# Antibody Fv variants against a DNA ligase BRCT domain

The target was the BRCT domain of DNA ligase from Salinispora tropica: QGPRPLEGVTVVVTGTLAGYSRDQAAEAIQSRGGKVTGSVSKKTAFVVVGDNPGTKAEKAAGLKVPVLDEEGFQVLLDAGPEAARAVARV

The starting Fv, with heavy (HC) and light (LC) chains each numbered sequentially, was: VH: QITLKESGPTLVKPTQTLTLTCTFSGFSLSTQFVLVSWIRQPPGKALEWLASILSNGKKVNNPSLKSRLTVTKDTSKNQVVLTMTNMDPVDTATYYCARQVFGDGVFMGFDIWGQGTLVTVSS VL: DIQMTQSPSSLSTSVGDRVTITCRASQDIFNYLAWYQQKPGKAPKLLIYAASSLQSGVASRFSGSGSGTDFTFTISSLQPEDVATYFCQQLFVANWTFGQGTKLEIK

Folding the sequences together gives this model.
Amino acid sequence: QGPRPLEGVTVVVTGTLAGYSRDQAAEAIQSRGGKVTGSVSKKTAFVVVGDNPGTKAEKAAGLKVPVLDEEGFQVLLDAGPEAARAVARV
Amino acid sequence: QITLKESGPTLVKPTQTLTLTCTFSGFSLSTQFVLVSWIRQPPGKALEWLASILSNGKKVNNPSLKSRLTVTKDTSKNQVVLTMTNMDPVDTATYYCARQVFGDGVFMGFDIWGQGTLVTVSS
Amino acid sequence: DIQMTQSPSSLSTSVGDRVTITCRASQDIFNYLAWYQQKPGKAPKLLIYAASSLQSGVASRFSGSGSGTDFTFTISSLQPEDVATYFCQQLFVANWTFGQGTKLEIK
């Protein structure tokens, strides 16, 4: 069993990422112990926003959920949620 | 032992550009994932965060000042450099660099600070 | 931006007294809060992280509590060397913001 630095971290990915397909992004999160969901809620730790994100970005703003661009997503994967918050927006 | 030290001019005239260097030892931007930040404190006032750079090169600036601020790093010299344009007397403050280390589910505030350098902006 | 409001702005009390300082965030920051001590002419020193965790090497008379929007910092028995200004800081997201500080003096 590998490290689980995203244990307890729920992520929504919306829009198109340059470096990850939908399945690749989900696997990257899940392999680190995180959870991927399709809907933004108060339990969502981060919303990752790619190109053309639709209404999920608006819902993140309304619920004050931290938002990451793709570079911020890479920080989440490489260094964990504390580092990701250093580069997130609300 | 981990240390950070700010260096640069202590007196700057209005409209000039300030350049400050943070030199650190005891950790490396190439082998550790860290945040190095610039934070200032006008005399008698609250601390104000200016800008940060992560060891991977990602930068974040205070949006109220972002057009004036540039932060860069030189990993080989263990340095982080702040450039702030168009200085004004209201920018008189003590300028600090500070670090935060990430990982293993532990988050901390800024655990190591430089001693600070007072920069006075006056004609 | 997340605003951090401290109370009181200054406090004068006696050696041995219990000191309480509060910090309120303008939105839920969970437990992502730190407390710092700053003595005149010196850089801030981290005392408490994660709202209640004592930094290594910090005296046990210092403590923190709270979550969400309301946080409390306590010195259980004030010592002469504790004269300083104390600040909270939110660690939830950048733009990092600090409380305006509480200046603590001894009568």

All structures and outcomes described here were predicted computationally, and none was measured.

## 1. LC W96F

LC W96, in CDR-L3, rested against target A86 and was swapped for phenylalanine. The variant scored above the starting design and became the reference. F96 kept the A86 contact, suggesting that the bulk of tryptophan was unnecessary beside this small residue.

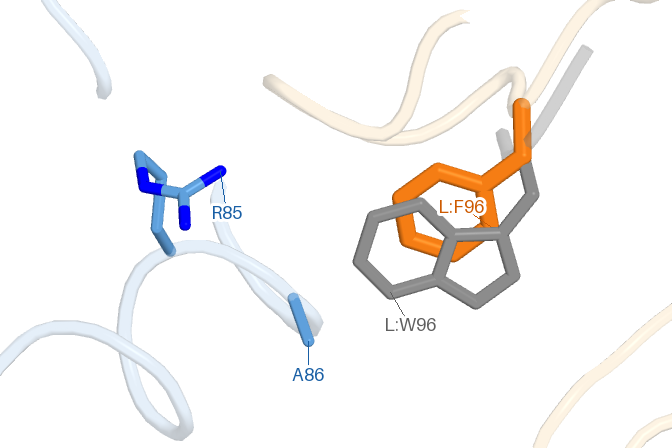
LC W96F beside target R85 and A86, with the old side chain gray, the new one orange and target residues blue. These views use one predicted model apiece and draw its polar contacts as dashes; the description keeps to bonds found in a majority of the models.

## 2. LC F92Y

Tyrosine replaced LC F92, a CDR-L3 residue lying against target P66 and R85. Computed binding was essentially unchanged, and the reference was kept. Y92 met R85 but no longer P66, so an aromatic ring against the arginine may have been what mattered most.

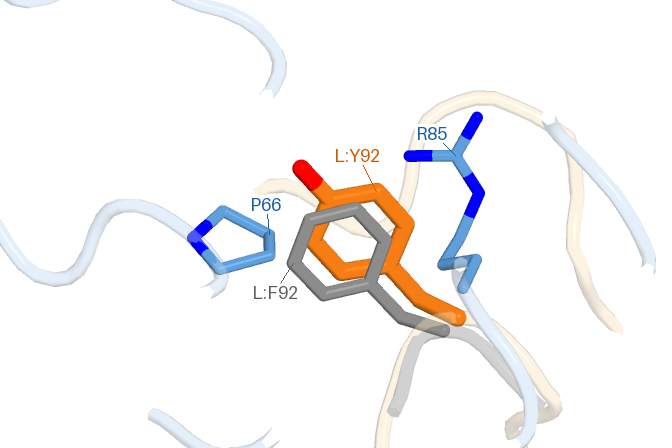
LC F92Y with target P66 and R85.

## 3. HC L35V + LC L91T

HC L35 in CDR-H1 only grazed target A86, and LC L91 in CDR-L3 had no consistent target contact. Swapped together, they gave a variant that ranked far lower than the reference. No reliable complex was predicted. The leucines may have supported the binding loops, but their effects could not be separated.

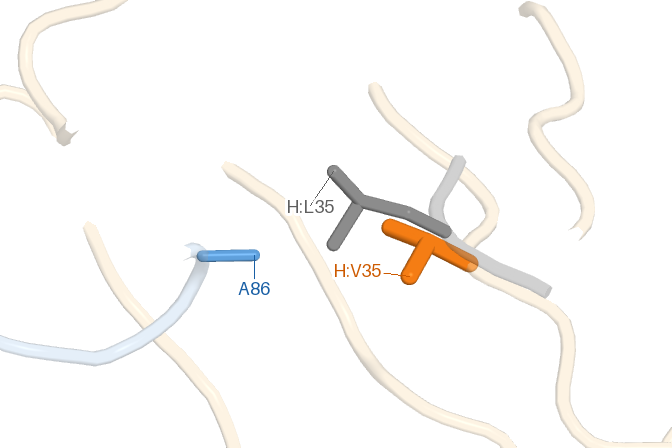
HC L35V near target A86.

## 4. LC Y32D

LC Y32 in CDR-L1, which hydrogen-bonded to target E82 and lay against both E82 and R85, was changed to aspartate. Computed binding went down sharply, and the Fv could not be placed with confidence. The swap probably both removed a packing surface and brought a negative charge near E82.

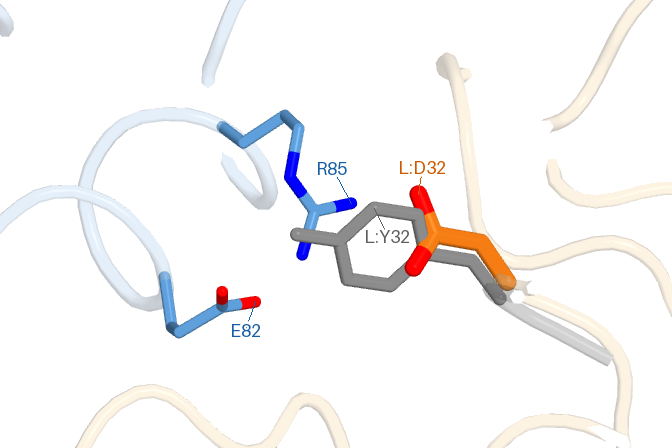
LC Y32D overlaid on the reference pose, with target E82 and R85.

## 5. HC F102W

In CDR-H3, HC F102 covered the helical target residues E82, A83 and A86. With tryptophan there, the Fv was predicted to bind much worse. Its position became uncertain, plausibly because the larger ring did not fit so close to the helix.

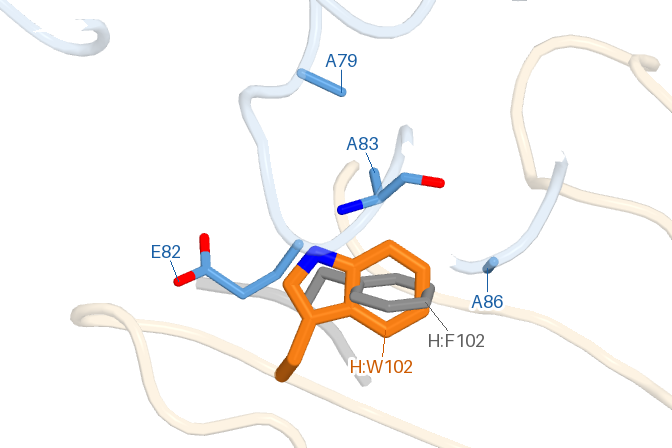
HC F102W with target A79, E82, A83 and A86.

## 6. HC K58R

Arginine replaced HC K58 of CDR-H2, which formed salt bridges with target D69 and E71 and leaned on E71 and V87. The variant scored far below the reference and yielded no dependable binding mode. Since the charge was preserved, the broader head of arginine may have suited the site poorly.

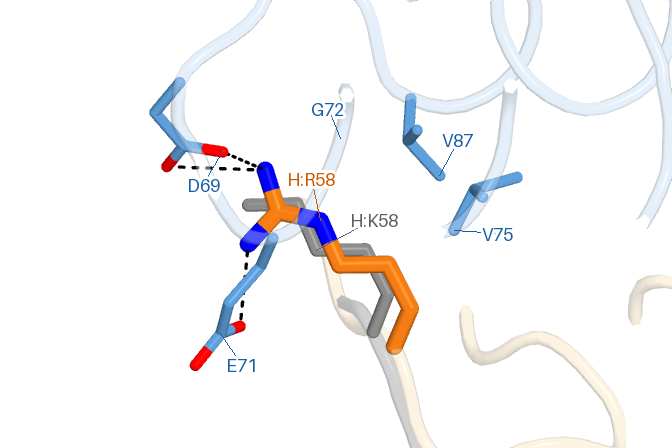
HC K58R among target D69, E71, G72, V75 and V87.

## 7. HC G105F

HC G105, a CDR-H3 residue without persistent target contact, was swapped for phenylalanine. This variant underperformed the reference in silico. The ring only brushed target P5 and E82, and probably gained too little to offset an exposed hydrophobic group.

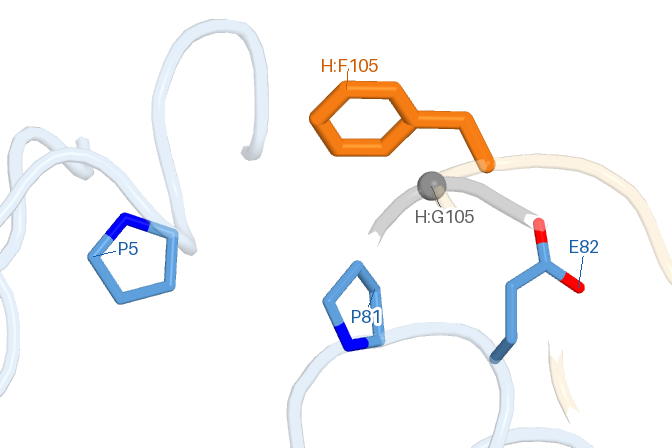
HC G105F near target P5, P81 and E82.

## 8. HC L35W

HC L35, in marginal contact with target A86, was changed to tryptophan. The result ranked far lower than the reference, with no trustworthy placement on the target. So slight a contact did not explain this, although the large ring may have crowded neighboring binder loops.

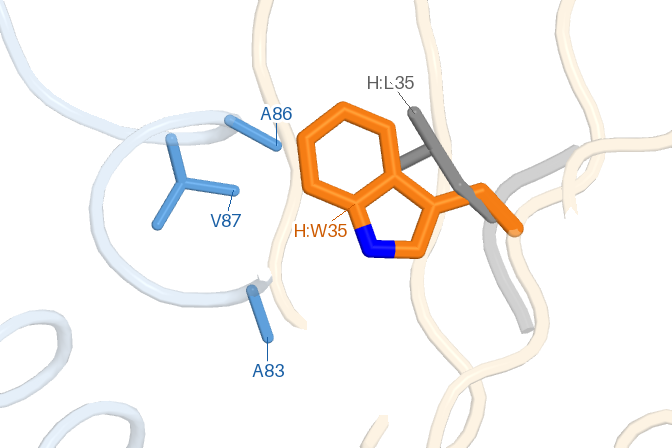
HC L35W overlaid on the reference pose, with target A83, A86 and V87.

## 9. LC F92Q

Glutamine took the place of LC F92, whose ring met target P66 and R85. Computed binding fell steeply, and the modelled complex was unreliable. A flexible, polar side chain presumably could not replace the flat face offered to the proline and arginine.

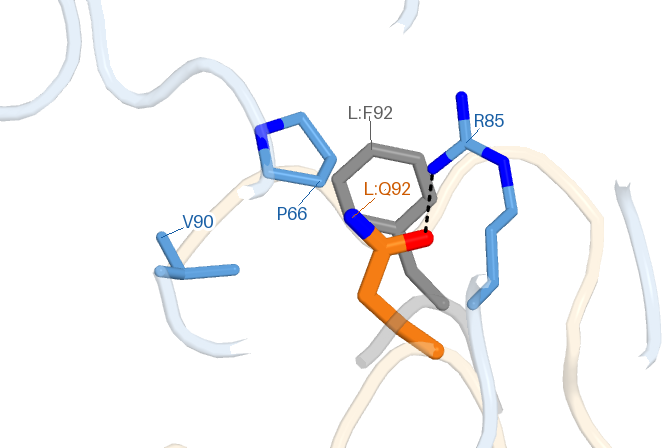
LC F92Q with target P66, R85 and V90.

## 10. LC F92D

The same LC F92 ring, against target P66 and R85, was next swapped for aspartate. The variant was predicted to bind far worse than the reference. No credible arrangement emerged, suggesting that a charge complementary to R85 could not make up for lost aromatic packing.

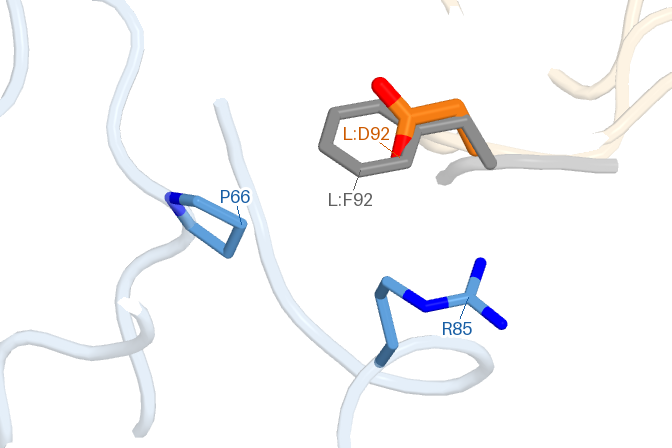
LC F92D overlaid on the reference pose, with target P66 and R85.

## 11. HC N56M

HC N56 in CDR-H2, which scarcely reached target V75, was changed to methionine. The variant scored far above the reference and replaced it. M56 lay against target V75 and D78, while HC F33 lost its contact with target A83. The longer, nonpolar side chain probably covered this part of the helix better than asparagine could.

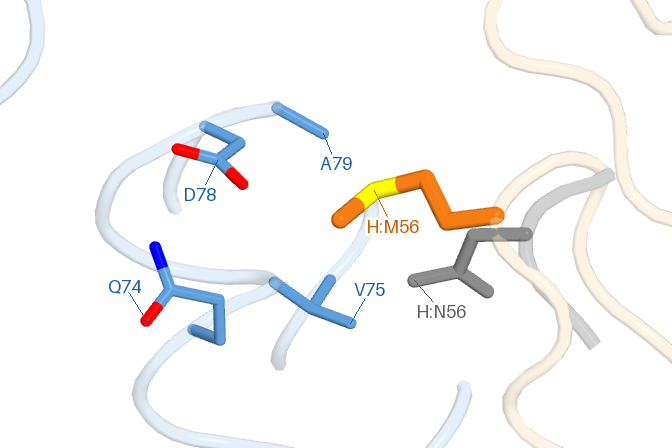
HC N56M with target Q74, V75, D78 and A79.

## 12. HC F33V

Valine replaced HC F33, a CDR-H1 residue resting on target A79. Computed binding went up, and the swap was carried forward. V33 touched the same alanine, so the contacts did not explain the gain, though a compact side chain may have been easier to accommodate.

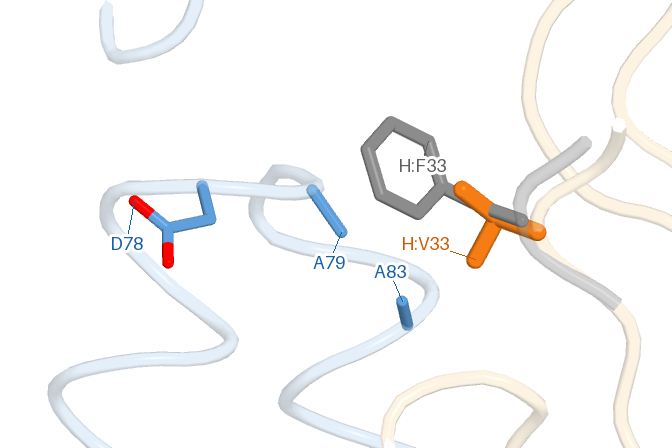
HC F33V with target D78, A79 and A83.

## 13. HC G105R + LC F96L

This variant changed both HC G105, which lacked a stable target contact, and LC F96, which sat against target A86. It outperformed the reference in silico, and both swaps were retained.

HC R105 hydrogen-bonded to the backbone of target P5 and E7 and lay against P81, whereas LC L96 made no lasting contact. Elsewhere, LC I2 reached target V90, LC V93 met target A88, and LC A94 formed a backbone-to-backbone hydrogen bond with A88. HC L54 lost target A83, and HC K58 lost its salt bridge to target E71. Arginine's reach and hydrogen-bond donors may have suited the target loop, and leucine may have let CDR-L3 settle closer, but neither swap was tested alone.

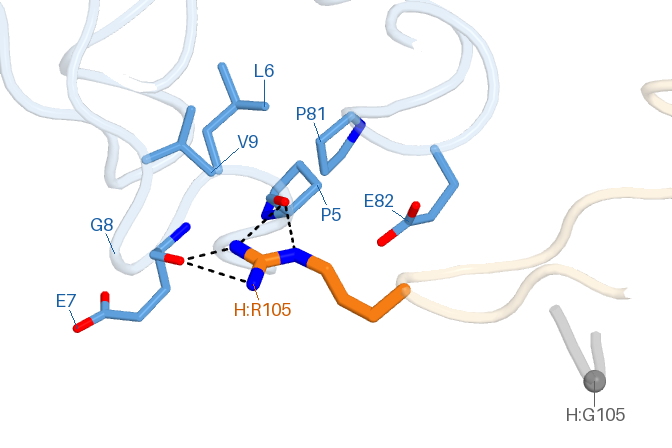
HC G105R with target P5, L6, E7, G8, V9, P81 and E82, the previous binder overlaid on the new pose.

## 14. LC F92R

LC F92, still against target P66 and R85, was swapped for arginine. The variant ranked far lower than the reference. R92 exchanged those contacts for a hydrogen bond to the backbone of target K64. LC I2 also lost target V90, and LC Y32 lost its hydrogen bond and packing with target E82, suggesting that the ring had helped seat the light chain.

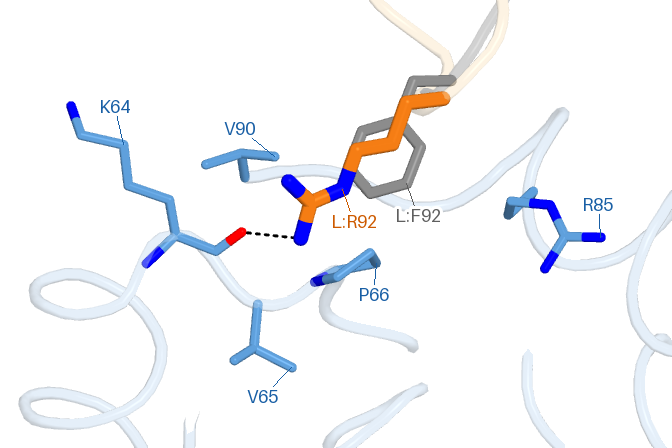
LC F92R with target K64, V65, P66, R85 and V90.

## 15. HC V33G + LC Y32A

Two side chains were cut back: HC V33, which touched target A79, and LC Y32, which packed and hydrogen-bonded with target E82 and R85. Computed binding dropped heavily, leaving no well-defined complex. Loss of the tyrosine was a plausible cause given variant 4, but the glycine could also have contributed.

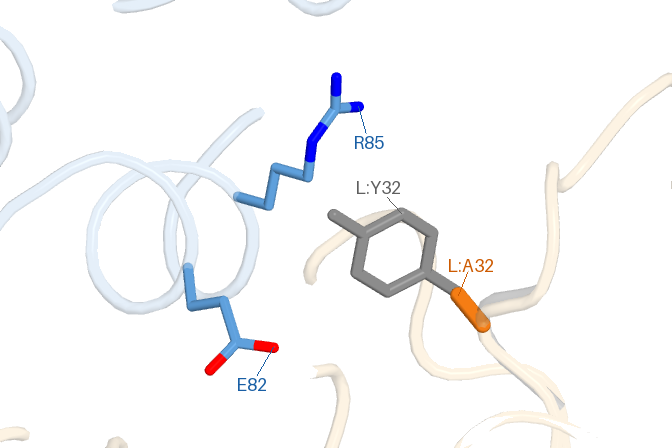
LC Y32A with target E82 and R85.

## 16. HC F102L

Leucine replaced HC F102 over target E82, A83 and A86. This variant scored far below the reference. The Fv shifted on the target, L102 kept only A83, and HC F107 lost target E82. Together with variant 5, this suggested a site closely matched to the size and shape of phenylalanine.

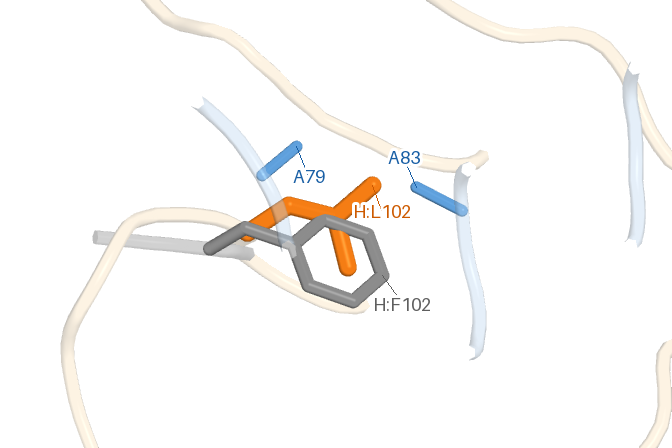
HC F102L with target A79 and A83, the previous binder overlaid on the new pose.

## 17. HC F107P

HC F107 in CDR-H3, which leaned on target E82, was changed to proline. The variant ranked about level with the reference and was not adopted. P107 only skimmed E82, but HC L35 settled against target A86 and HC K58 regained its salt bridge with target E71, perhaps offsetting the loss.

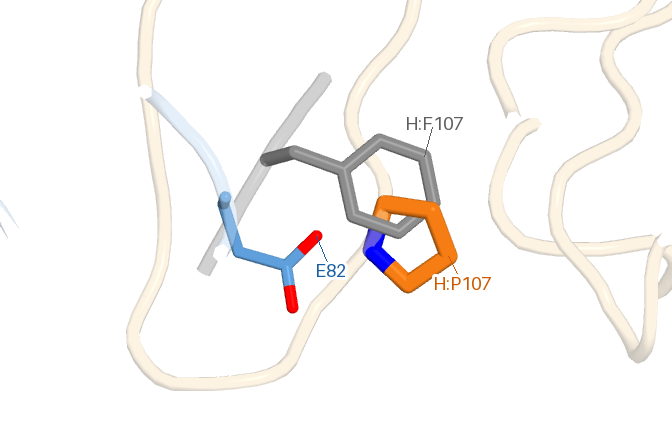
HC F107P beside target E82.

## Final design and target preferences

Variant 13 was the best design overall and was predicted to bind far better than the start, with a confidently modelled interface. It carried HC F33V + HC N56M + HC G105R + LC W96L.

Its sequence was: VH: QITLKESGPTLVKPTQTLTLTCTFSGFSLSTQVVLVSWIRQPPGKALEWLASILSMGKKVNNPSLKSRLTVTKDTSKNQVVLTMTNMDPVDTATYYCARQVFGDRVFMGFDIWGQGTLVTVSS VL: DIQMTQSPSSLSTSVGDRVTITCRASQDIFNYLAWYQQKPGKAPKLLIYAASSLQSGVASRFSGSGSGTDFTFTISSLQPEDVATYFCQQLFVANLTFGQGTKLEIK

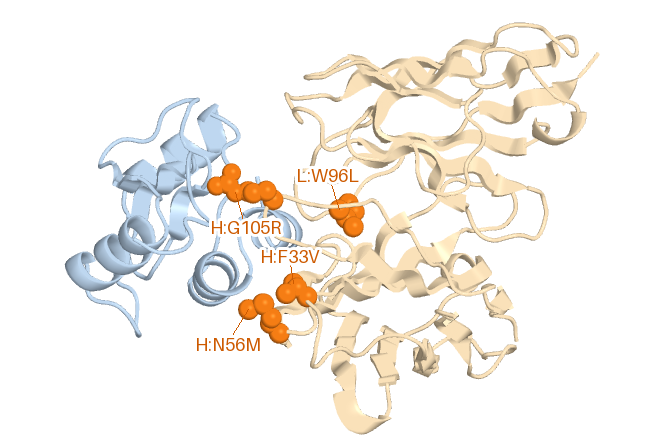
The final complex, with the target pale blue, the binder pale orange and side chains differing from the start as orange spheres.

The predictions favored aromatic residues around the target helix spanning E82 to A86: phenylalanine at HC 102, tyrosine at LC 32 to pack and hydrogen-bond with E82 and R85, and phenylalanine or tyrosine at LC 92 against R85. Along target V75 to A79, they preferred methionine at HC 56 and a compact valine at HC 33. Lysine at HC 58 paired with target D69, while the aliphatic HC L54 and V60 covered target V87. Arginine at HC 105 and leucine at LC 96 were favored as a pair, accompanied by hydrogen bonds to the backbone of the target's loops. HC 107 tolerated proline in place of its aromatic ring.

The predictions disfavored nonaromatic polar or charged residues at LC 92, aspartate at LC 32, tryptophan or leucine at HC 102, arginine at HC 58, tryptophan at HC 35 and phenylalanine at HC 105. They also argued against shrinking HC L35 together with LC L91, or HC V33 together with LC Y32.